The target is an EthD domain-containing protein from Actinomycetes.

Target sequence: MTVKVVGLYGQPADPAGWERRYAEDHLPLAAAIPGLRAQRAAKVHGTADGSESPFYLVGELVFDDVDAVQAGMSSPEGQAAATNFAELAPPGSLLLVVEETFDRTF

Starting binder sequence: SREEAERIFREGEEKLEELRRLNPELYEKLKKLYDEQRGEANPEVAARGLLIVFSIALAIERLKRRQ

This is the structural model for those sequences.
Amino acid sequence: MTVKVVGLYGQPADPAGWERRYAEDHLPLAAAIPGLRAQRAAKVHGTADGSESPFYLVGELVFDDVDAVQAGMSSPEGQAAATNFAELAPPGSLLLVVEETFDRTF
Amino acid sequence: SREEAERIFREGEEKLEELRRLNPELYEKLKKLYDEQRGEANPEVAARGLLIVFSIALAIERLKRRQ
Repeated sequence: MTVKVVGLYGQPADPAGWERRYAEDHLPLAAAIPGLRAQRAAKVHGTADGSESPFYLVGELVFDDVDAVQAGMSSPEGQAAATNFAELAPPGSLLLVVEETFDRTF
Repeated sequence: SREEAERIFREGEEKLEELRRLNPELYEKLKKLYDEQRGEANPEVAARGLLIVFSIALAIERLKRRQ
């Protein structure tokens, strides 16, 4: 059963500078995590009720199962990615471990 | 600050000790990472990074136990 690590990044003070550090520093560090099957990022453009989003960007790291995510995140590469997240993440950021219970492609 | 870093390190120690009961092998691996990070030049960032790794490890252990 697919397990993901999902980063909900808060609003950065300097979005262009933040995006540059994310792309140049974080994405390569996270890509090195053993067992990673997919790496995704999506910019947030609004909320359904029109309110300001507390989040700027959603990042996803996809693994095959619970053992894969545990091995990857507990590796030296996983530690380096986590340290970079701690350095980079704006105030209000969240890091979620989620289990994918349903997936359908059309 | 040094005080904030120590607080975060202590929170990480609590999570690591909880992990010791749930997965002793993973505990030994993560204890090594913890000990290596205590000497880092930016201790607050290092402490937060460790806390992230330990928190994810605990979440996964709890997921395994729920079936």

Every structure and binding outcome here is a computer prediction, not a measurement.

Problem: Is the binder edit I56V predicted to improve binding, or is it a liability?

Solution: It's a liability. In helix 3, valine still meets the target's Met73 and Val97, but binder Ala57 loses its backbone hydrogen bond to target Gln70. One carbon smaller than isoleucine, valine probably fills this hydrophobic patch less well.

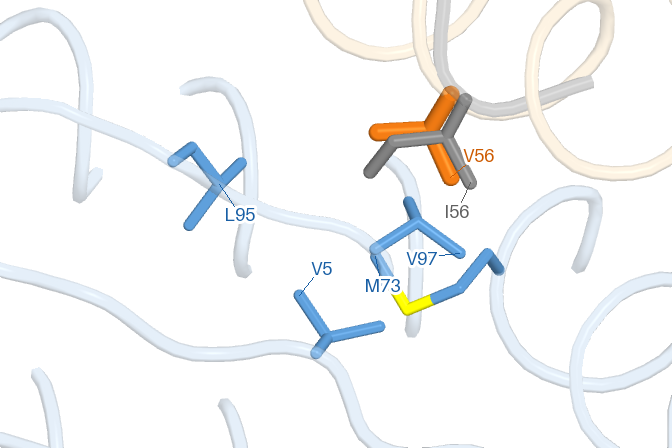
I56V beside target Met73 and Val97, with the old side chain gray, the new one orange and target residues blue. These views use one predicted model apiece and draw its polar contacts as dashes; the text goes by what most predictions agree on, which may be fewer bonds.

Problem: Is the N23D mutant a weaker or stronger predicted partner for the target?

Solution: Apparently neither, so Asn23 stays. Both side chains only graze the target's Gln70 from a binder loop, where the added charge seems to matter little.

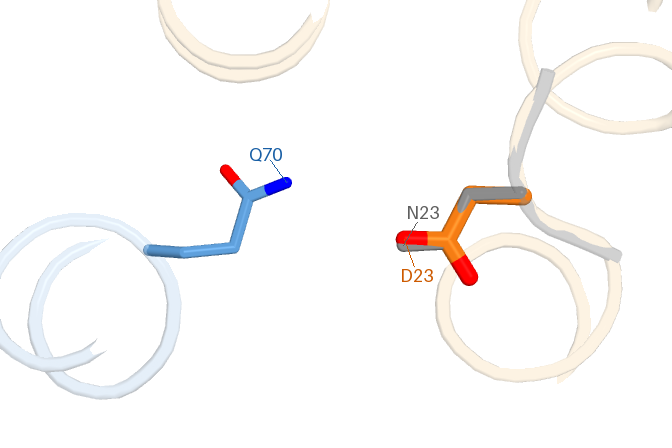
N23D near target Gln70.

Problem: Will the modelled target be bound less tightly after V45P?

Solution: No, more tightly, and this mutant becomes the running best. Proline rests against the target's Glu87 as valine did, while binder Leu33, Gln37 and Arg48 gain contacts with target Pro76, Gln79 and Ala86, respectively. Proline suits the first turn of a helix and may steady helix 3 here.

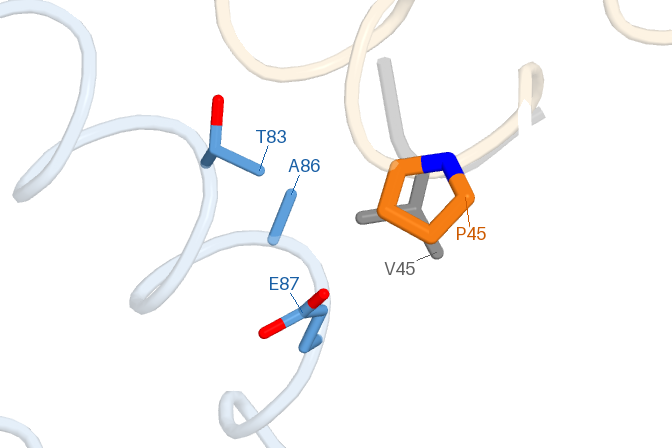
V45P with target Thr83, Ala86 and Glu87.

Problem: What's I52L likely to do to binding?

Solution: Likely diminish it. On helix 3, isoleucine touches the target's Ala82 and Phe85; leucine keeps Phe85 but trades Ala82 for Leu95. Binder Leu63 also leaves target Val66, and binder Gln67 loses a hydrogen bond to target Glu99. The side chains are equal in size, so branching probably decides the fit.

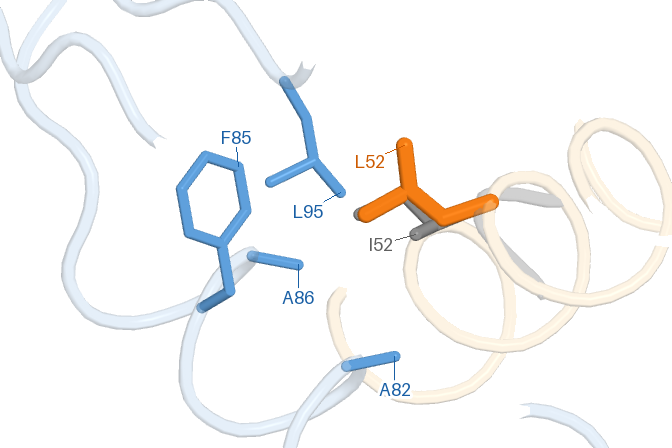
I52L among target Ala82, Phe85 and Leu95.

Problem: Is Q37L expected to increase the binder's affinity for the target?

Solution: No; a decrease is expected. Glutamine reaches from helix 2 to the target's Gln79, whereas leucine finds no lasting partner. Binder Leu50 picks up Gln79, but binder Leu33 loses target Pro76. Leucine may lack the reach or polarity this site needs.

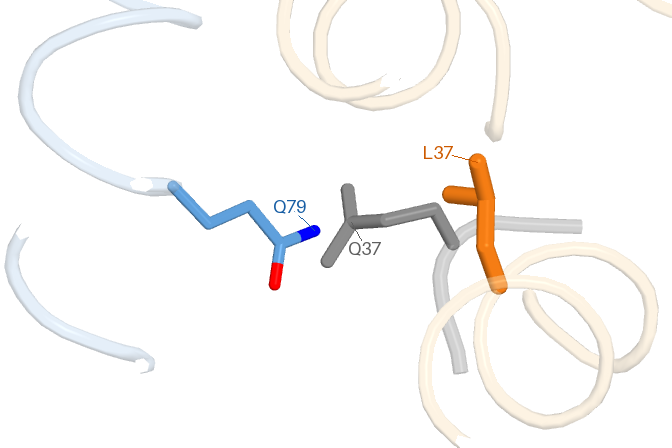
Q37L near target Gln79.

Problem: Could Q37Y cost the binder some of its predicted grip?

Solution: No, the grip tightens, and Tyr37 joins Pro45 in the running best. Tyrosine keeps the target's Gln79 and extends to Thr83. Binder Leu33 and Leu50 also settle against Gln79, and the Gly49 backbone hydrogen-bonds to it. The long ring with its polar tip seems to help enclose Gln79, outweighing the contacts that binder Ile60, Leu63 and Lys64 lose with target Val66.

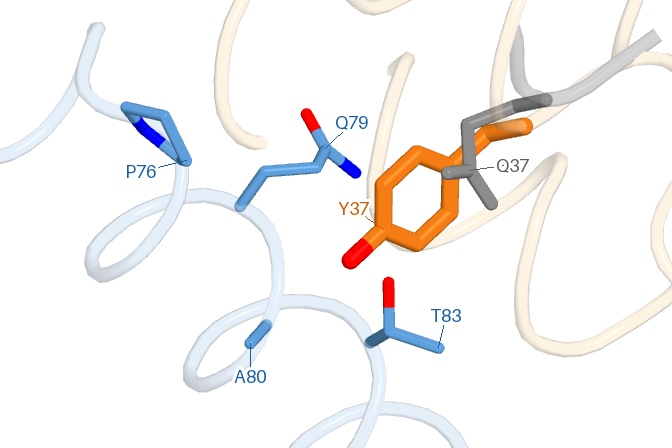
Q37Y with target Gln79 and Thr83.

Problem: Does L33Y improve modelled binding, or is it a liability?

Solution: It's a serious liability. Leucine, on helix 2, lies against the target's Pro76 and Gln79. Tyrosine keeps Pro76, adds Ser75 and hydrogen-bonds to the Ser74 backbone, but abandons Gln79. Binder Tyr37 loses target Thr83, although helix 3 regains target Val66. The bulkier ring may shift the binder, costing more than a hydrogen bond repays.

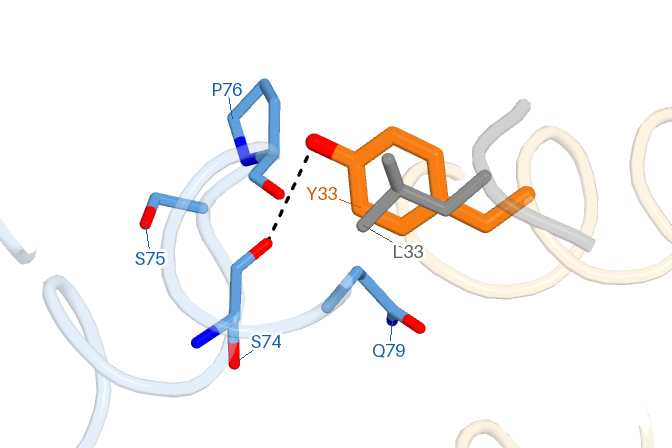
L33Y beside target Ser74, Ser75, Pro76 and Gln79.

Problem: Is the L26P mutant predicted to be a weaker or stronger partner?

Solution: Much weaker, it appears. Proline touches the target's Gln70 as leucine did, but binder Gly49 loses its bond to target Gln79. Binder Leu33 and Val53 gain target Ser75 and Met73, respectively. Replacing leucine's hydrophobic bulk with a rigid ring may disturb how helix 2 sits.

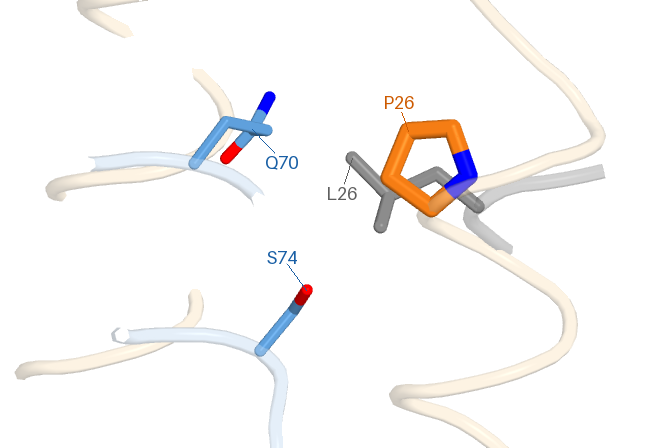
L26P near target Gln70 and Ser74.

Problem: Is the target predicted to be bound less tightly after I60V?

Solution: Yes, less tightly. Valine, on helix 3, keeps the target's Val69 and Gln70 and gains Val66, as do binder Leu63 and Lys64. However, binder Tyr37 loses target Thr83, and binder Gly49 its bond to target Gln79. The smaller residue may tip the binder toward Val66 at the other end's expense.

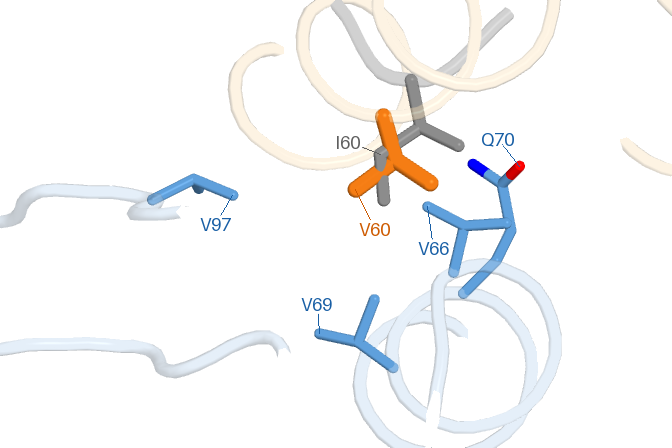
I60V among target Val66, Val69 and Gln70.

Problem: What's I56W likely to do to binding?

Solution: Likely weaken it. Tryptophan retains the target's Met73 and Val97 and adds Val5, Leu95 and Leu96. Yet binder Arg48, Ile52 and Ile60 lose target Ala86, Ala82 and Val69, respectively, as though the ring props helix 3 away. With valine also worse, isoleucine looks well sized for this patch.

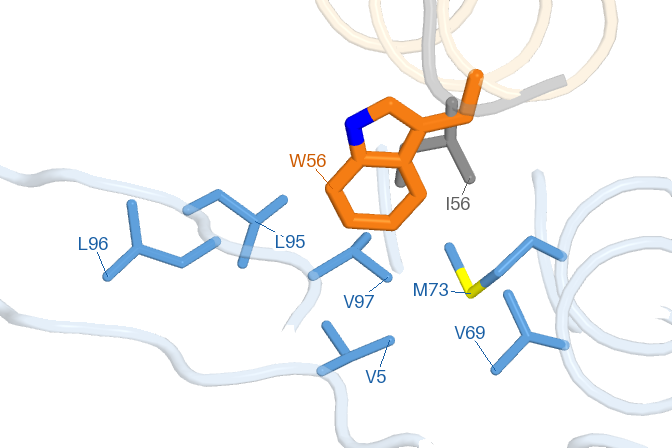
I56W with target Val5, Met73, Leu95, Leu96 and Val97.

Problem: Is E61A expected to raise affinity?

Solution: No; a drop is expected. Glutamate on helix 3 hydrogen-bonds to the target's Gln70, which alanine's methyl group cannot do. Binder Leu33 and Gly49 also lose target Gln79, and binder Tyr37 loses target Thr83, suggesting that this bond helps position the whole binder.

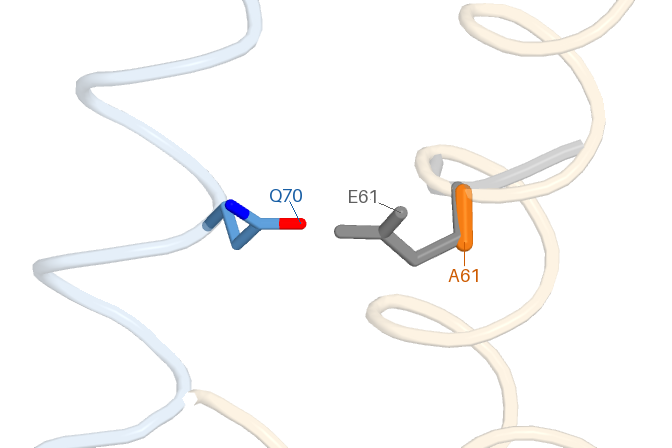
E61A near target Gln70.

Problem: Could L26H cost the binder some of its modelled grip?

Solution: Yes, the grip loosens sharply. Histidine still touches the target's Gln70, but the backbone bonds from binder Gly49 and Ala57 to target Gln79 and Gln70 disappear. Binder Leu33 slides from target Pro76 to Ser74, while binder Leu63 and Lys64 regain target Val66. Like proline, the polar ring seems a poor substitute for leucine's shape and hydrophobicity.

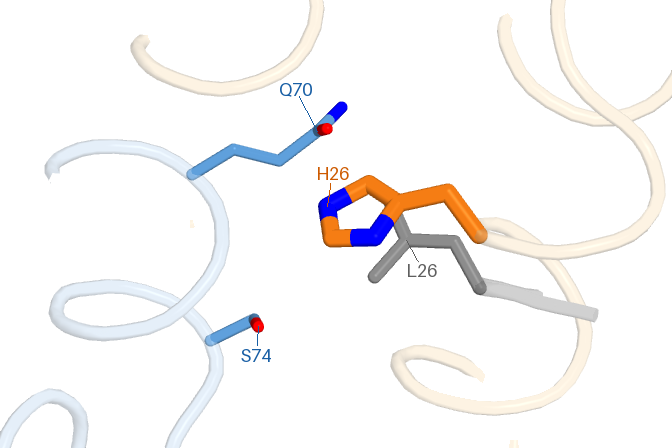
L26H near target Gln70 and Ser74.

Problem: Is P45S predicted to improve binding, or is it a liability?

Solution: It's a major liability. Serine keeps proline's contact with the target's Glu87, and binder Tyr37 loses target Thr83. That modest change hardly explains so large a drop, though serine, like valine, lacks the ring that may stiffen the start of helix 3.

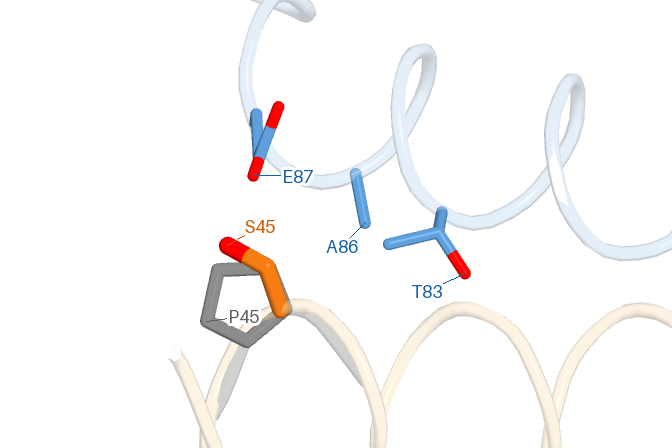
P45S with target Thr83, Ala86 and Glu87.

Problem: Is the L50A mutant a weaker or stronger partner in the model?

Solution: Far weaker, it appears. Leucine on helix 3 presses against the target's Gln79, which alanine scarcely reaches. Binder Gly49 loses its bond to Gln79, and binder Tyr37 and Ile52 lose target Thr83 and Leu95, respectively. Leucine's bulk probably supports the cluster around Gln79.

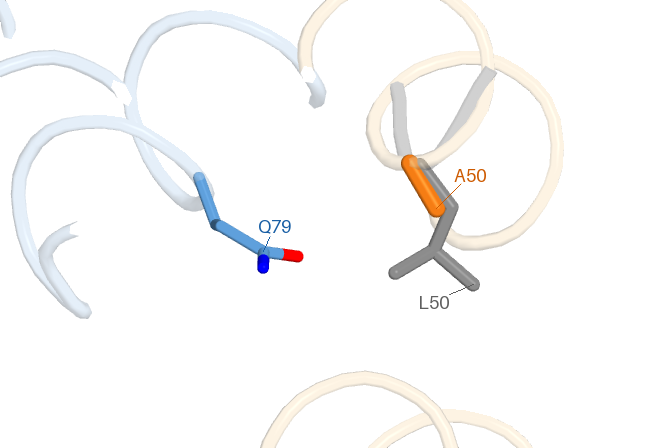
L50A near target Gln79.

Problem: Will the modelled target be held less tightly after E40R?

Solution: No, more tightly, so Arg40 enters the running best. Neither side chain in this binder loop touches the target consistently, so contacts do not explain the gain. Reversing the charge might suit the acidic target at a distance.

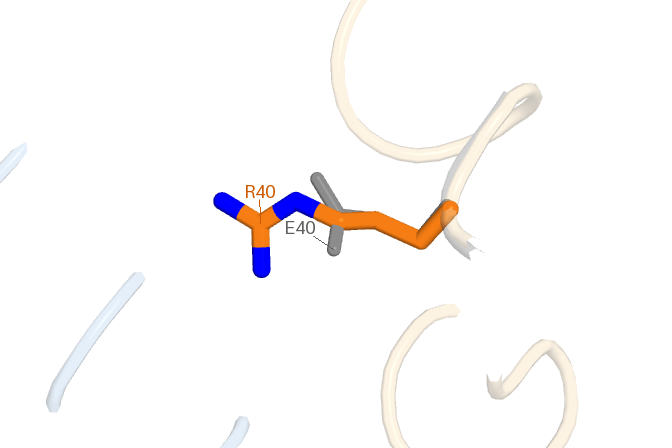
E40R, with no target residue close enough to draw.

Problem: What's G49M likely to do to binding?

Solution: Likely diminish it greatly. Glycine in helix 3 hydrogen-bonds through its backbone to the target's Gln79. With methionine, no reliable binding arrangement emerges, so new contacts cannot be assigned. The close approach presumably leaves no room for a long side chain.

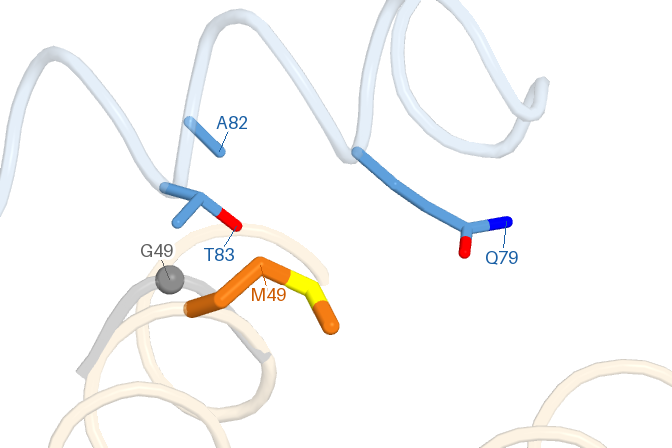
G49M with target Gln79, Ala82 and Thr83.

Problem: Is K64A expected to increase affinity?

Solution: No; a decrease is expected. Late in helix 3, lysine forms a salt bridge with the target's Asp67 and a hydrogen bond to Gln70. Alanine makes neither, and binder Glu61 loses its Gln70 bond too, suggesting that these polar links support one another.

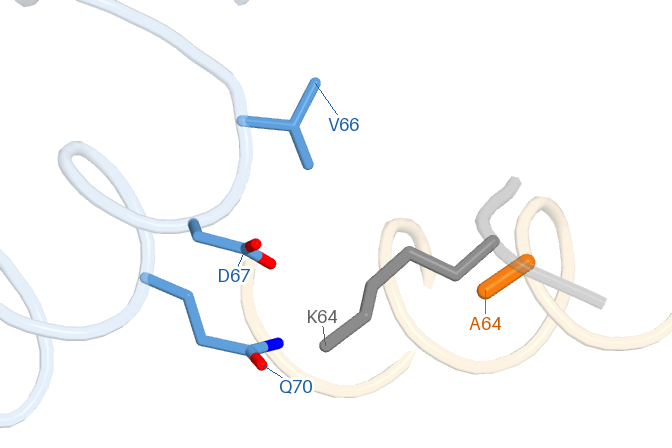
K64A near target Val66, Asp67 and Gln70.

The best design overall is Q37Y/E40R/V45P. It is predicted to bind far better than the starting binder, with a confidently modelled interface.

Final binder sequence: SREEAERIFREGEEKLEELRRLNPELYEKLKKLYDEYRGRANPEPAARGLLIVFSIALAIERLKRRQ

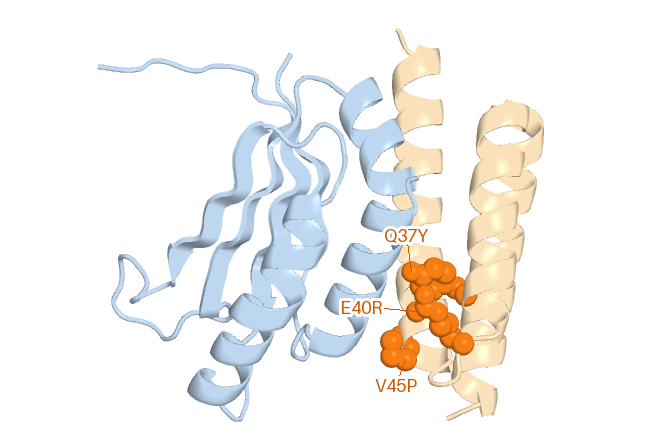
The whole final complex, with the target pale blue, the binder pale orange and the side chains changed by Q37Y/E40R/V45P as orange spheres.

For this target, the predictions favor closely fitted hydrophobic side chains along binder helix 3: Ile52 against target Ala82, Phe85 and Leu95, Ile56 against target Met73 and Val97, and Ile60 against target Val66, Val69 and Gln70. They favor surrounding the target's Gln79 with binder Leu33, Leu50 and aromatic Tyr37, leaving Gly49 small enough for a backbone hydrogen bond. The target's Gln70 is best met by hydrophobic Leu26 and hydrogen-bonding Glu61 and Lys64, whose positive charge also pairs with target Asp67. Proline is preferred at binder position 45, and arginine over glutamate at 40.

The predictions argue against shrinking or reshaping the isoleucines, adding bulk at binder positions 33, 49 or 56, putting proline or histidine at 26, and trimming 50, 61 or 64 to alanine. Extra contacts at one position can come with losses elsewhere and weaker predicted binding.